Side-chain requirements for a nanobody against an Acidobacteriota SprT-like domain-containing protein

Target sequence: MTKAALKHHRQRVRRALEYVKKRLKLDHEFVVVAGEPKEQFGLLDIQRSDRGTEDKKTWIVTFDADLVAGETMQALRRHAFHEMLHALTWPLFDETEAAIRRIPDSRVRQEVLSRALDARENIVYDLERKVGPLAFPHLPWNEP

Starting nanobody sequence: EVQLVESGGGLVQAGGSLRLSCVASGISHKLFNAAWYRQPPGNERDWVATIRSWYIYYADSVKGRFTVSRDNAKNTLYLQMNSLEPEDTATYYCWDKNLKIWGQGTLVTVSS

The two are predicted to dock like this:
């Protein structure tokens, strides 16, 4: 993929994130980067970029350029909402993970972490499926 | 330590099918965010498919021939590979995004 095409798709991802941010009146700041082909997992992936300060809202969104090239703007907005749900629930998971890391037995710690991660995915899934169509009725909620 | 274990690889004729499995050893884990990669002999690891919660993404080279599914009751991720071609010959790896671990791989050889 050319450098110009990467820049174009990065702008599309940024616009999708800003659309969701504006609609939900959020104050998150995004840094949008193309993922390395071997490291990229899925269409979009959001991570917190800052550590050690509680008021930082900067987030790194990594995108898969080939997958993004095949998506409509409306599909990108749907996926951006999914990532924003991870960002919105991030503080709860931070506290949950911190508590889990205090468990001394590594097998118990990994089992509890796995269950917490499963629960997080279920909550994001439920919120996306139930709130997404209400908040963003024009997005393609019935597509894969 | 927790490990991902792939199984189901083997030798198959072109046009045939195989079903690969991936499970986390030692813990109950549902593989909600996981991917299949493959490494052809002498080449780098290539992305094959991803399941992200309820979204499934495929590389263009396998779209329509490969299907990812997950059995939550068995805590198992599957890769159903149909219409196999010699170019599909590779070691197939499972990767879990949440646990940040790779499996050991399972070899698939497609003969003409």
């Amino acid at each position: 993929m050319t450098k110009a095409a990467l820049k174009h798709h990065r702008q599309r991802v940024r616009r999708a994130l800003e659309y969701v941010k504006k609609r939900l009146k959020l104050d998150h700041e995004f840094v949008v980067v193309a993922g390395e082909p071997k490291e990229q997992f899925g269409l979009l992936d959001i991570q917190r970029s800052d550590r050690g300060t509680e008021d930082k809202k900067t987030w790194i969104v990594t995108f898969d350029a080939d997958l993004v090239a095949g998506e409509t703007m409306q599909a990108l907005r749907r996926h951006a909402f999914h990532e924003m749900l991870h960002a919105l629930t991030w503080p709860l998971f931070d506290e949950t993970e911190a508590a889990i890391r205090r468990i001394p037995d590594s097998r118990v710690r990994q089992e509890v972490l796995s269950r917490a991660l499963d629960a997080r995915e279920n909550i994001v899934y439920d919120l996306e499926r139930k709130v997404g169509p209400l908040a963003f009725p024009h997005l393609p909620w019935n597509e894969p | 330590e927790v490990q991902l274990v792939e199984s189901g690889g083997g030798l198959v004729q072109a046009g045939g099918s195989l079903r690969l499995s991936c499970v986390a050893s030692g813990i109950s884990h549902k593989l909600f965010n996981a991917a299949w990669y493959r490494q052809p002999p002498g080449n780098e690891r290539d992305w094959v498919a991803t399941i992200r919660s309820w979204y499934i993404y495929y590389a263009d080279s396998v779209k329509g021939r490969f299907t990812v599914s997950r059995d939550n009751a068995k805590n198992t991720l599957y890769l159903q590979m149909n219409s196999l071609e010699p170019e599909d010959t590779a070691t197939y790896y499972c990767w879990d995004k949440n646990l940040k671990i790779w499996g050991q791989g399972t070899l698939v050889t497609v003969s003409s």

Residues are numbered sequentially along each chain, without an antibody numbering scheme. The site on the SprT-like target combines a loop and strand, from K38 to Q47, with helical surfaces bearing H79, H82 and E83 and running from Q110 to E128. In the starting model, the binder's CDR1 follows the latter stretch, CDR2 reaches from target F41 to E128, and CDR3 and several framework residues meet the loop and its surroundings.

All structures and outcomes here are computed, and none has been tested experimentally. Each variant is built on and compared with the template, meaning the best design up to that point. Substitutions always refer to the binder.

1. F32G, in CDR1, is predicted to weaken binding severely. The template's phenylalanine rests against target D118 and E121, whereas the glycine variant has no reliable docked structure. Removing the ring probably costs both contact surface and the restraint that a side chain places on the loop.

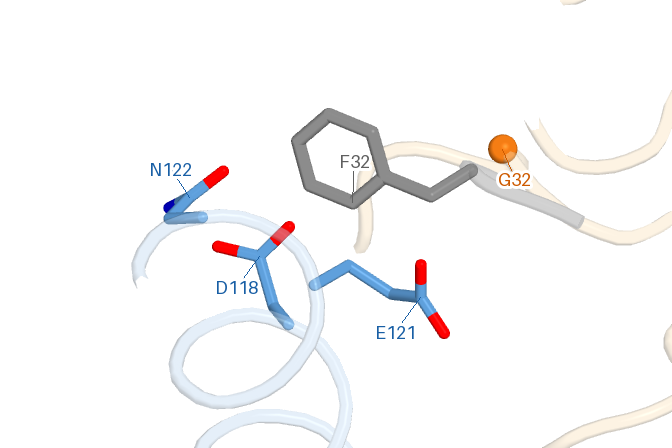
F32G beside target D118, E121 and N122, with the old side chain in gray, the new residue in orange and target residues in blue. The close-ups each come from a single predicted structure, whose polar contacts are dashed; the text follows the consensus of the predictions, so the two can differ.

2. A34G + Y55F, in CDR1 and CDR2, greatly reduces predicted binding. Binder A34 only grazes target F41, but binder Y55 lies against target R78, H79, E128 and P144 and hydrogen-bonds to E128. The variant cannot be placed with confidence. Loss of the tyrosine hydroxyl is a plausible cause, although added flexibility at position 34 could equally contribute.

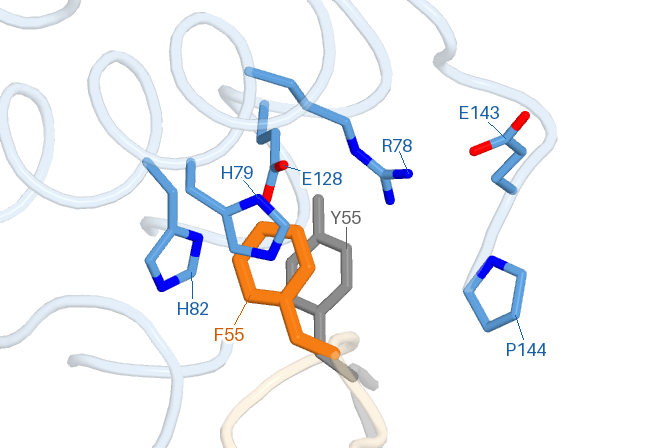
Y55F among target R78, H79, H82, E128 and P144.

3. S28T + R52G, in CDR1 and CDR2, scores below the template. Binder R52 packs against target F41, hydrogen-bonds to the L44 backbone and forms salt bridges with D45 and E83; glycine keeps no stable contact. Binder T28 merely brushes target D118, where the backbone of S28 bonded to target S114, and the whole nanobody shifts. The arginine seems the greater loss, but the substitutions are not separated.

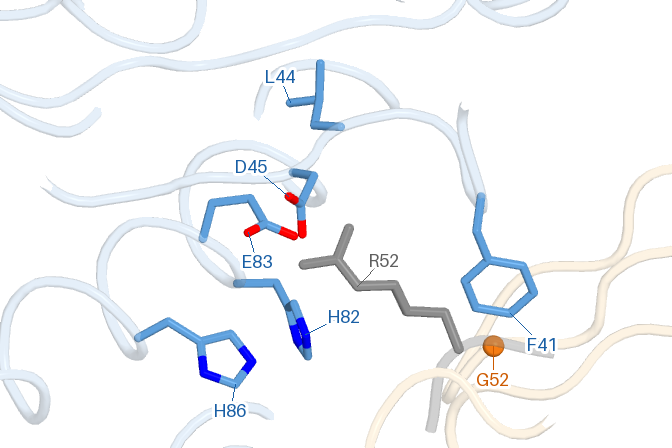
R52G near target F41, L44, D45 and E83.

4. R52Y, in CDR2, is predicted to strengthen binding. Tyrosine gives up the salt bridges but retains contact with target F41, packs against H82 and E83, and hydrogen-bonds to E83. Elsewhere, binder W54 and N98 gain hydrogen bonds to target E128 and E121, respectively, while binder Y37 loses its bond to the target Q40 backbone. Despite the nearby acids, a ring with a polar tip appears to suit this spot better than a flexible cation. The R52Y design becomes the template.

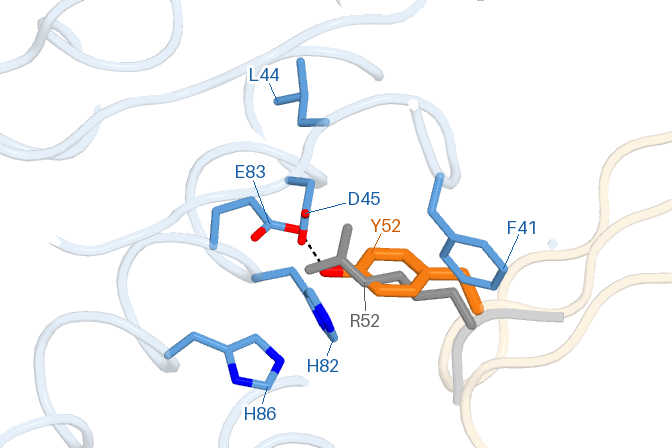
R52Y with target F41, D45, H82 and E83.

5. S28K, in CDR1, is expected to reduce affinity sharply. The backbone hydrogen bond from serine to target S114 disappears, and the lysine sits close to target R115, suggesting repulsion between positive charges. The disturbance extends to CDR2, where binder W54 loses contact with target E128 and R129.

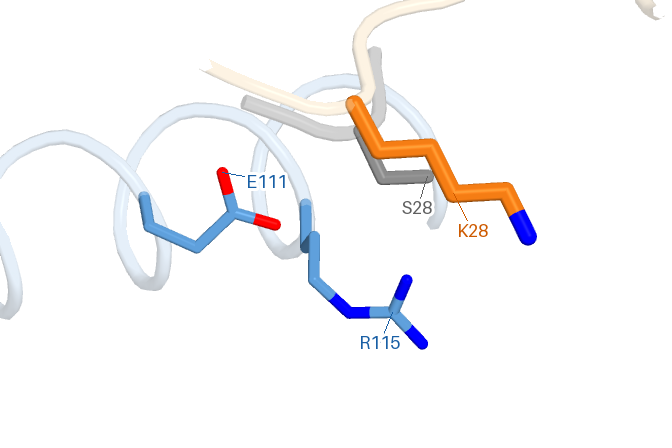
S28K near target E111 and R115.

6. W95D, at the base of CDR3, is predicted to be highly damaging. The tryptophan packs against target F41, and with aspartate no dependable complex emerges. A small, charged side chain is presumably a poor cover for an exposed phenyl ring.

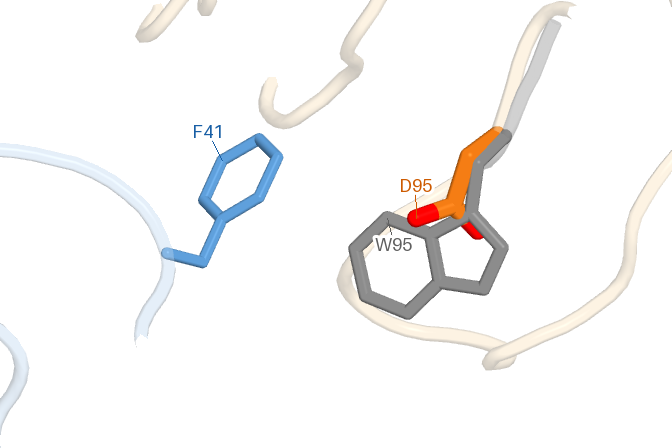
W95D laid onto the template's pose, next to target F41.

7. With N33G, in CDR1, predicted binding is much reduced. The asparagine both touches target F41 and hydrogen-bonds to E121, whereas glycine only skims F41. A new bond from binder Y55 to target R78 does not compensate. The short amide seems valuable because it links the target's loop to its helical surface.

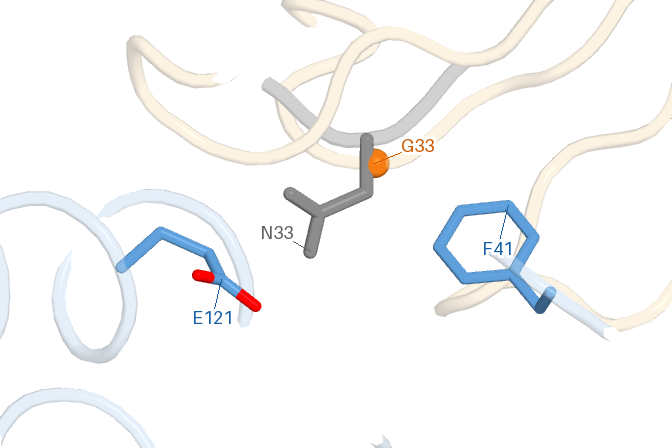
N33G with target F41 and E121.

8. Y52W, in CDR2, scores lower than the template. Tyrosine fits against target F41, H82 and E83, while tryptophan packs against G42 instead and makes no hydrogen bond to E83. Aromatic character alone is evidently insufficient; the tyrosine's shape and hydroxyl probably both matter.

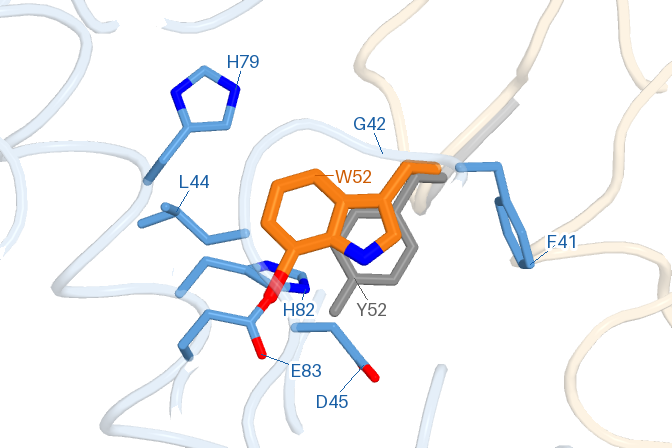
Y52W among target F41, G42, H82 and E83.

9. For W54A + L99N, in CDR2 and CDR3, the models predict far weaker binding. Binder W54 spreads across target R78, Y125, E128, R129 and P144 and hydrogen-bonds to E128, while binder L99 has no persistent target contact. The variant yields no trustworthy binding mode. The lost tryptophan surface is an obvious suspect, but a polar residue at 99 might also unsettle CDR3, so neither can be blamed alone.

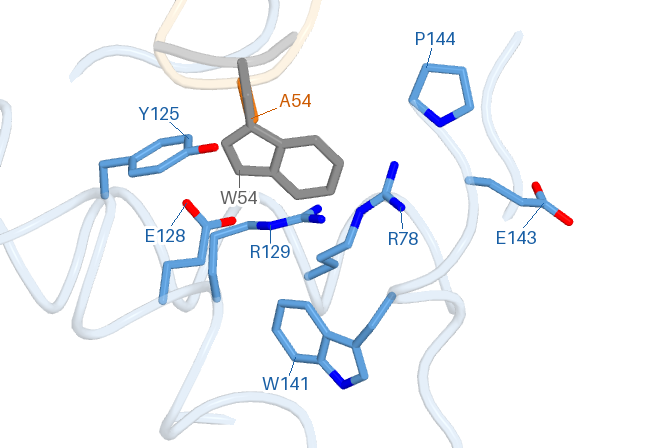
W54A laid onto the template's pose, facing target R78, Y125, E128, R129 and P144.

10. G26L + I51M, in CDR1 and CDR2, is expected to lower affinity. Leucine packs against target E111, which glycine scarcely reached, and methionine remains as marginal to target F41 as isoleucine was. However, binder I27 loses contact with target E111, and binder S28 and N98 lose their hydrogen bonds to target S114 and E121. The added bulk may displace useful neighbors, although the responsible substitution is unknown.

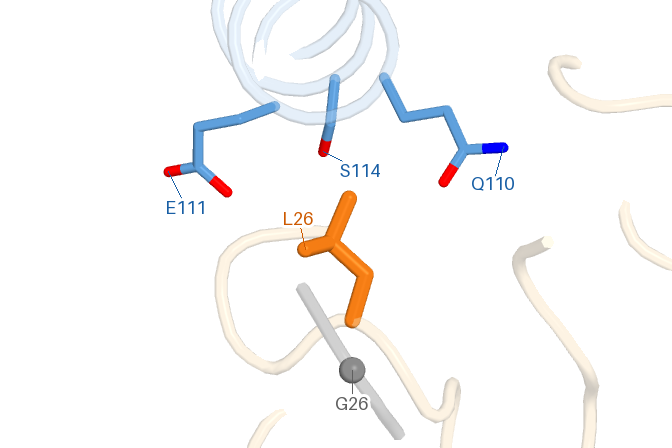
G26L beside target Q110, E111 and S114.

11. A34H + T50Y, in CDR1 and CDR2, scores far below the template. Both original residues are small and lie by target F41, with T50 packed against it and A34 at the edge of contact. No confident complex is obtained with the larger pair, perhaps because they crowd the space that F41 occupies.

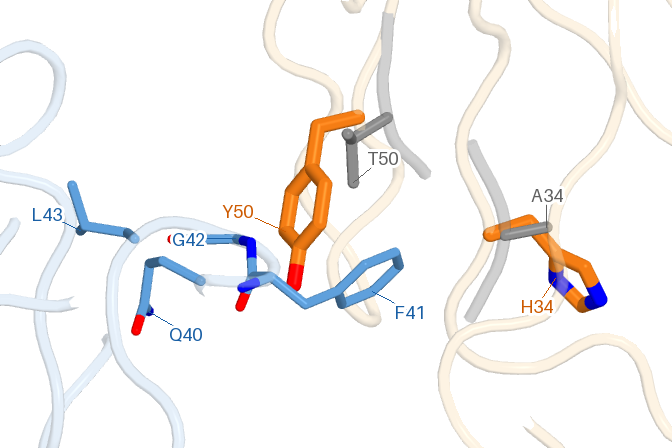
A34H + T50Y laid onto the template's pose, beside target Q40, F41, G42 and L43.

12. S53K, in CDR2, is predicted to weaken binding greatly. Serine makes only glancing contact with target H82 and Y125, yet the lysine variant fails to dock convincingly. So little lost contact cannot explain the result; there may simply be no room for a long, charged side chain, even with target E83 and E121 nearby.

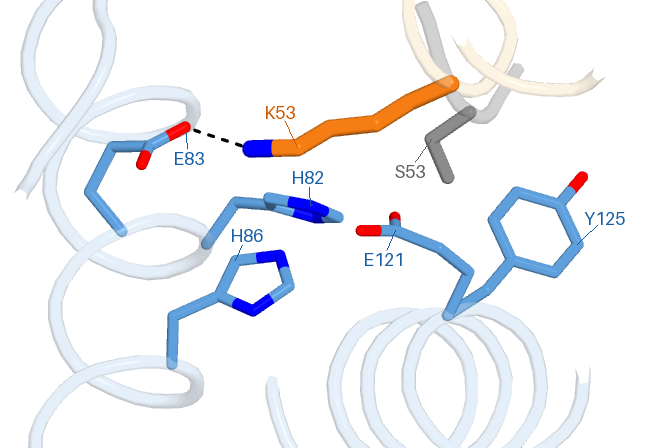
S53K among target H82, E83, H86, E121 and Y125.

13. Y57T, in CDR2, reduces predicted binding. Tyrosine lies across target G42, L43 and L67 and hydrogen-bonds to H79, while threonine keeps only the L67 contact. Binder Y55 also moves toward target L43, leaving R78 and H82. Threonine carries a hydroxyl too, but is probably too short to span this patch.

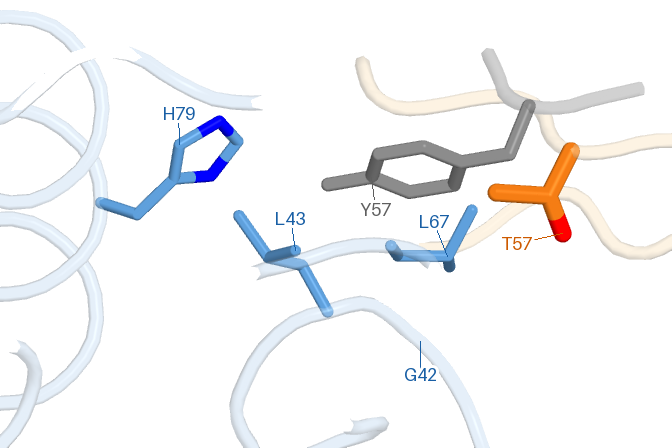
Y57T with target G42, L43, L67 and H79.

14. F32H + W54S, in CDR1 and CDR2, is expected to enhance affinity. Histidine preserves the phenylalanine's packing on target E121, gives up N122 and adds a hydrogen bond to D118. Serine retains only target Y125 from the tryptophan's broad footprint. Binder A35 now packs against target F41, and binder Y37 recovers its bond to the target Q40 backbone. A polar ring plausibly suits the acidic helix face, though the gain cannot be assigned to either substitution. Tryptophan at 54 is dispensable in this setting, which cautions against blaming its removal alone in variant 9. Both substitutions join R52Y in the template.

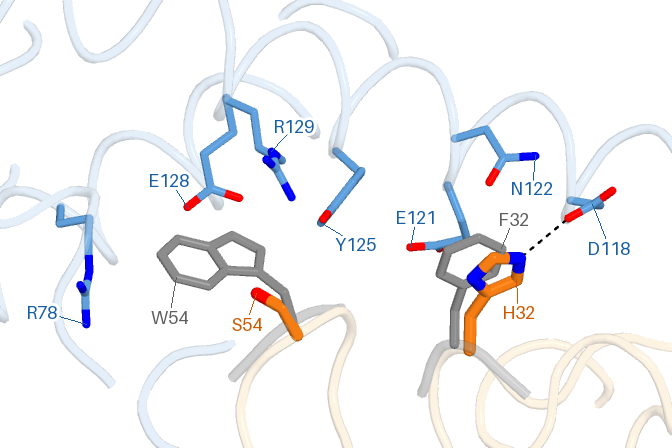
F32H + W54S along target D118, E121, N122, Y125, E128 and R129.

15. With Y52I + Y55H, both in CDR2, predicted binding falls steeply. The template's tyrosines both pack against target H82, with Y52 hydrogen-bonded to target E83 and Y55 to target E128. The variant has no well-defined placement. Isoleucine cannot make the former bond and histidine may be too short for the latter, but their separate effects are unresolved.

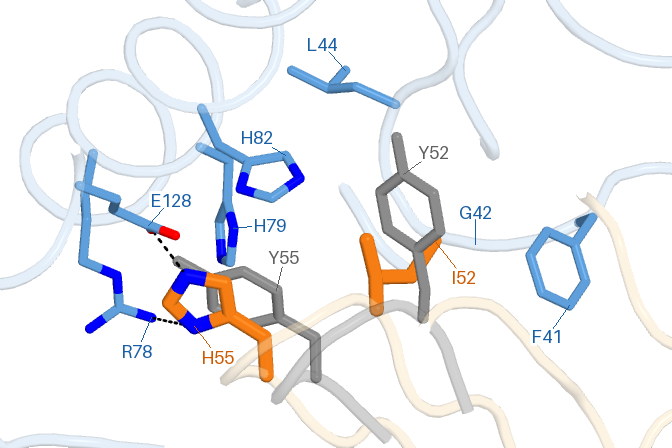
Y52I + Y55H near target F41, R78, H79, H82 and E128.

16. I27P, in CDR1, is predicted to be advantageous. Isoleucine packs against target Q110 and E111, whereas proline has no lasting target contact. Binder S28 and H29 release target S114, and new hydrogen bonds join binder S28 to target E111, binder W47 to the target F41 backbone, and binder N98 to target R120. The benefit thus appears indirect, possibly because proline restricts CDR1 to a shape that seats the rest of the binder better. I27P is carried into the template.

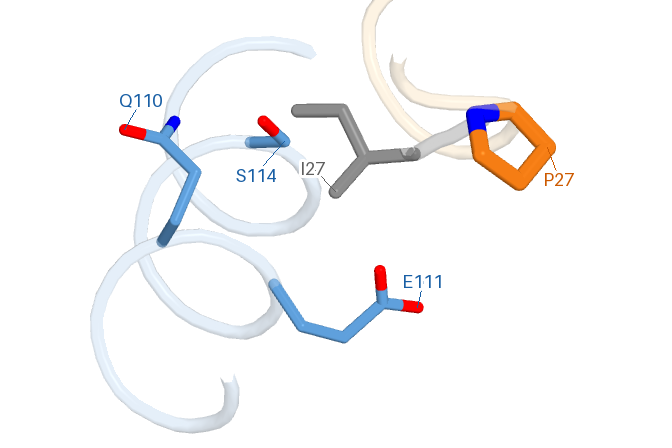
I27P beside target Q110, E111 and S114.

17. H32Y, in CDR1, scores far below the template. Tyrosine packs against target D118, E121 and N122, trading the histidine's hydrogen bond to D118 for one to N122. Binder H29 regains its bond to target S114, but binder S28 loses its bond to target E111 and binder A35 leaves target F41. The larger ring may reposition CDR1, although these mixed changes do not readily explain so large a drop.

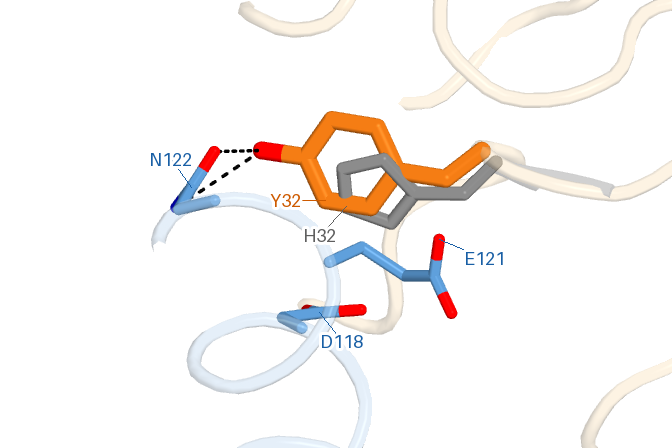
H32Y with target D118, E121 and N122.

The best design overall is I27P + F32H + R52Y + W54S. Its predicted binding is much improved over the starting nanobody, and its interface is modelled with confidence.

Final nanobody sequence: EVQLVESGGGLVQAGGSLRLSCVASGPSHKLHNAAWYRQPPGNERDWVATIYSSYIYYADSVKGRFTVSRDNAKNTLYLQMNSLEPEDTATYYCWDKNLKIWGQGTLVTVSS

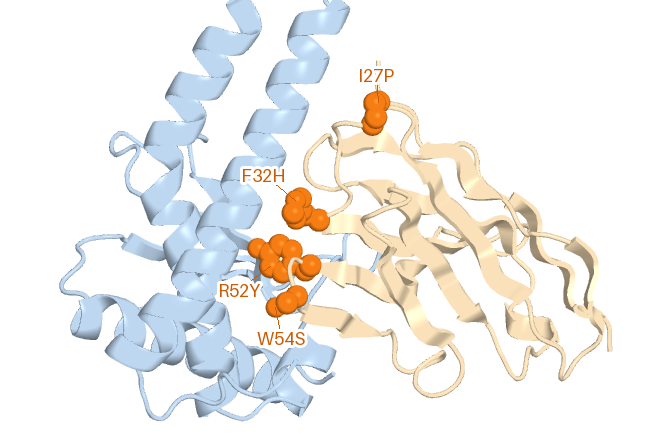
The final complex, with the target in pale blue, the binder in pale orange and side chains that differ from the start as orange spheres.

The predictions favor a binder that closely surrounds target F41. Binder W95 supplies a large aromatic surface, supported by N33, A35, T50, Y52 and K97, the last also forming a salt bridge with target D45. They also favor tyrosines in CDR2 that combine packing with hydrogen bonding: binder Y52 to target E83, Y57 to H79, and Y55 to E128, although position 55 is altered only in paired substitutions. Along the acidic helix face, the preferred side chains are compact and polar, with binder H32 meeting target D118, and binder N33 and N98 meeting target E121. Proline is favored at binder position 27, apparently for loop shape, and serine suffices at 54 when accompanied by H32.

The models argue against glycine at binder positions 32 and 33, tyrosine in place of H32, tryptophan in place of Y52, threonine at 57 and aspartate at 95. They also disfavor lysine at 28, near target R115, lysine at 53, and enlarging 34 and 50 together. Overall, they favor aromatic cover for the target's loop and well-placed hydrogen-bond donors for its carboxylates over simply adding bulk or positive charge.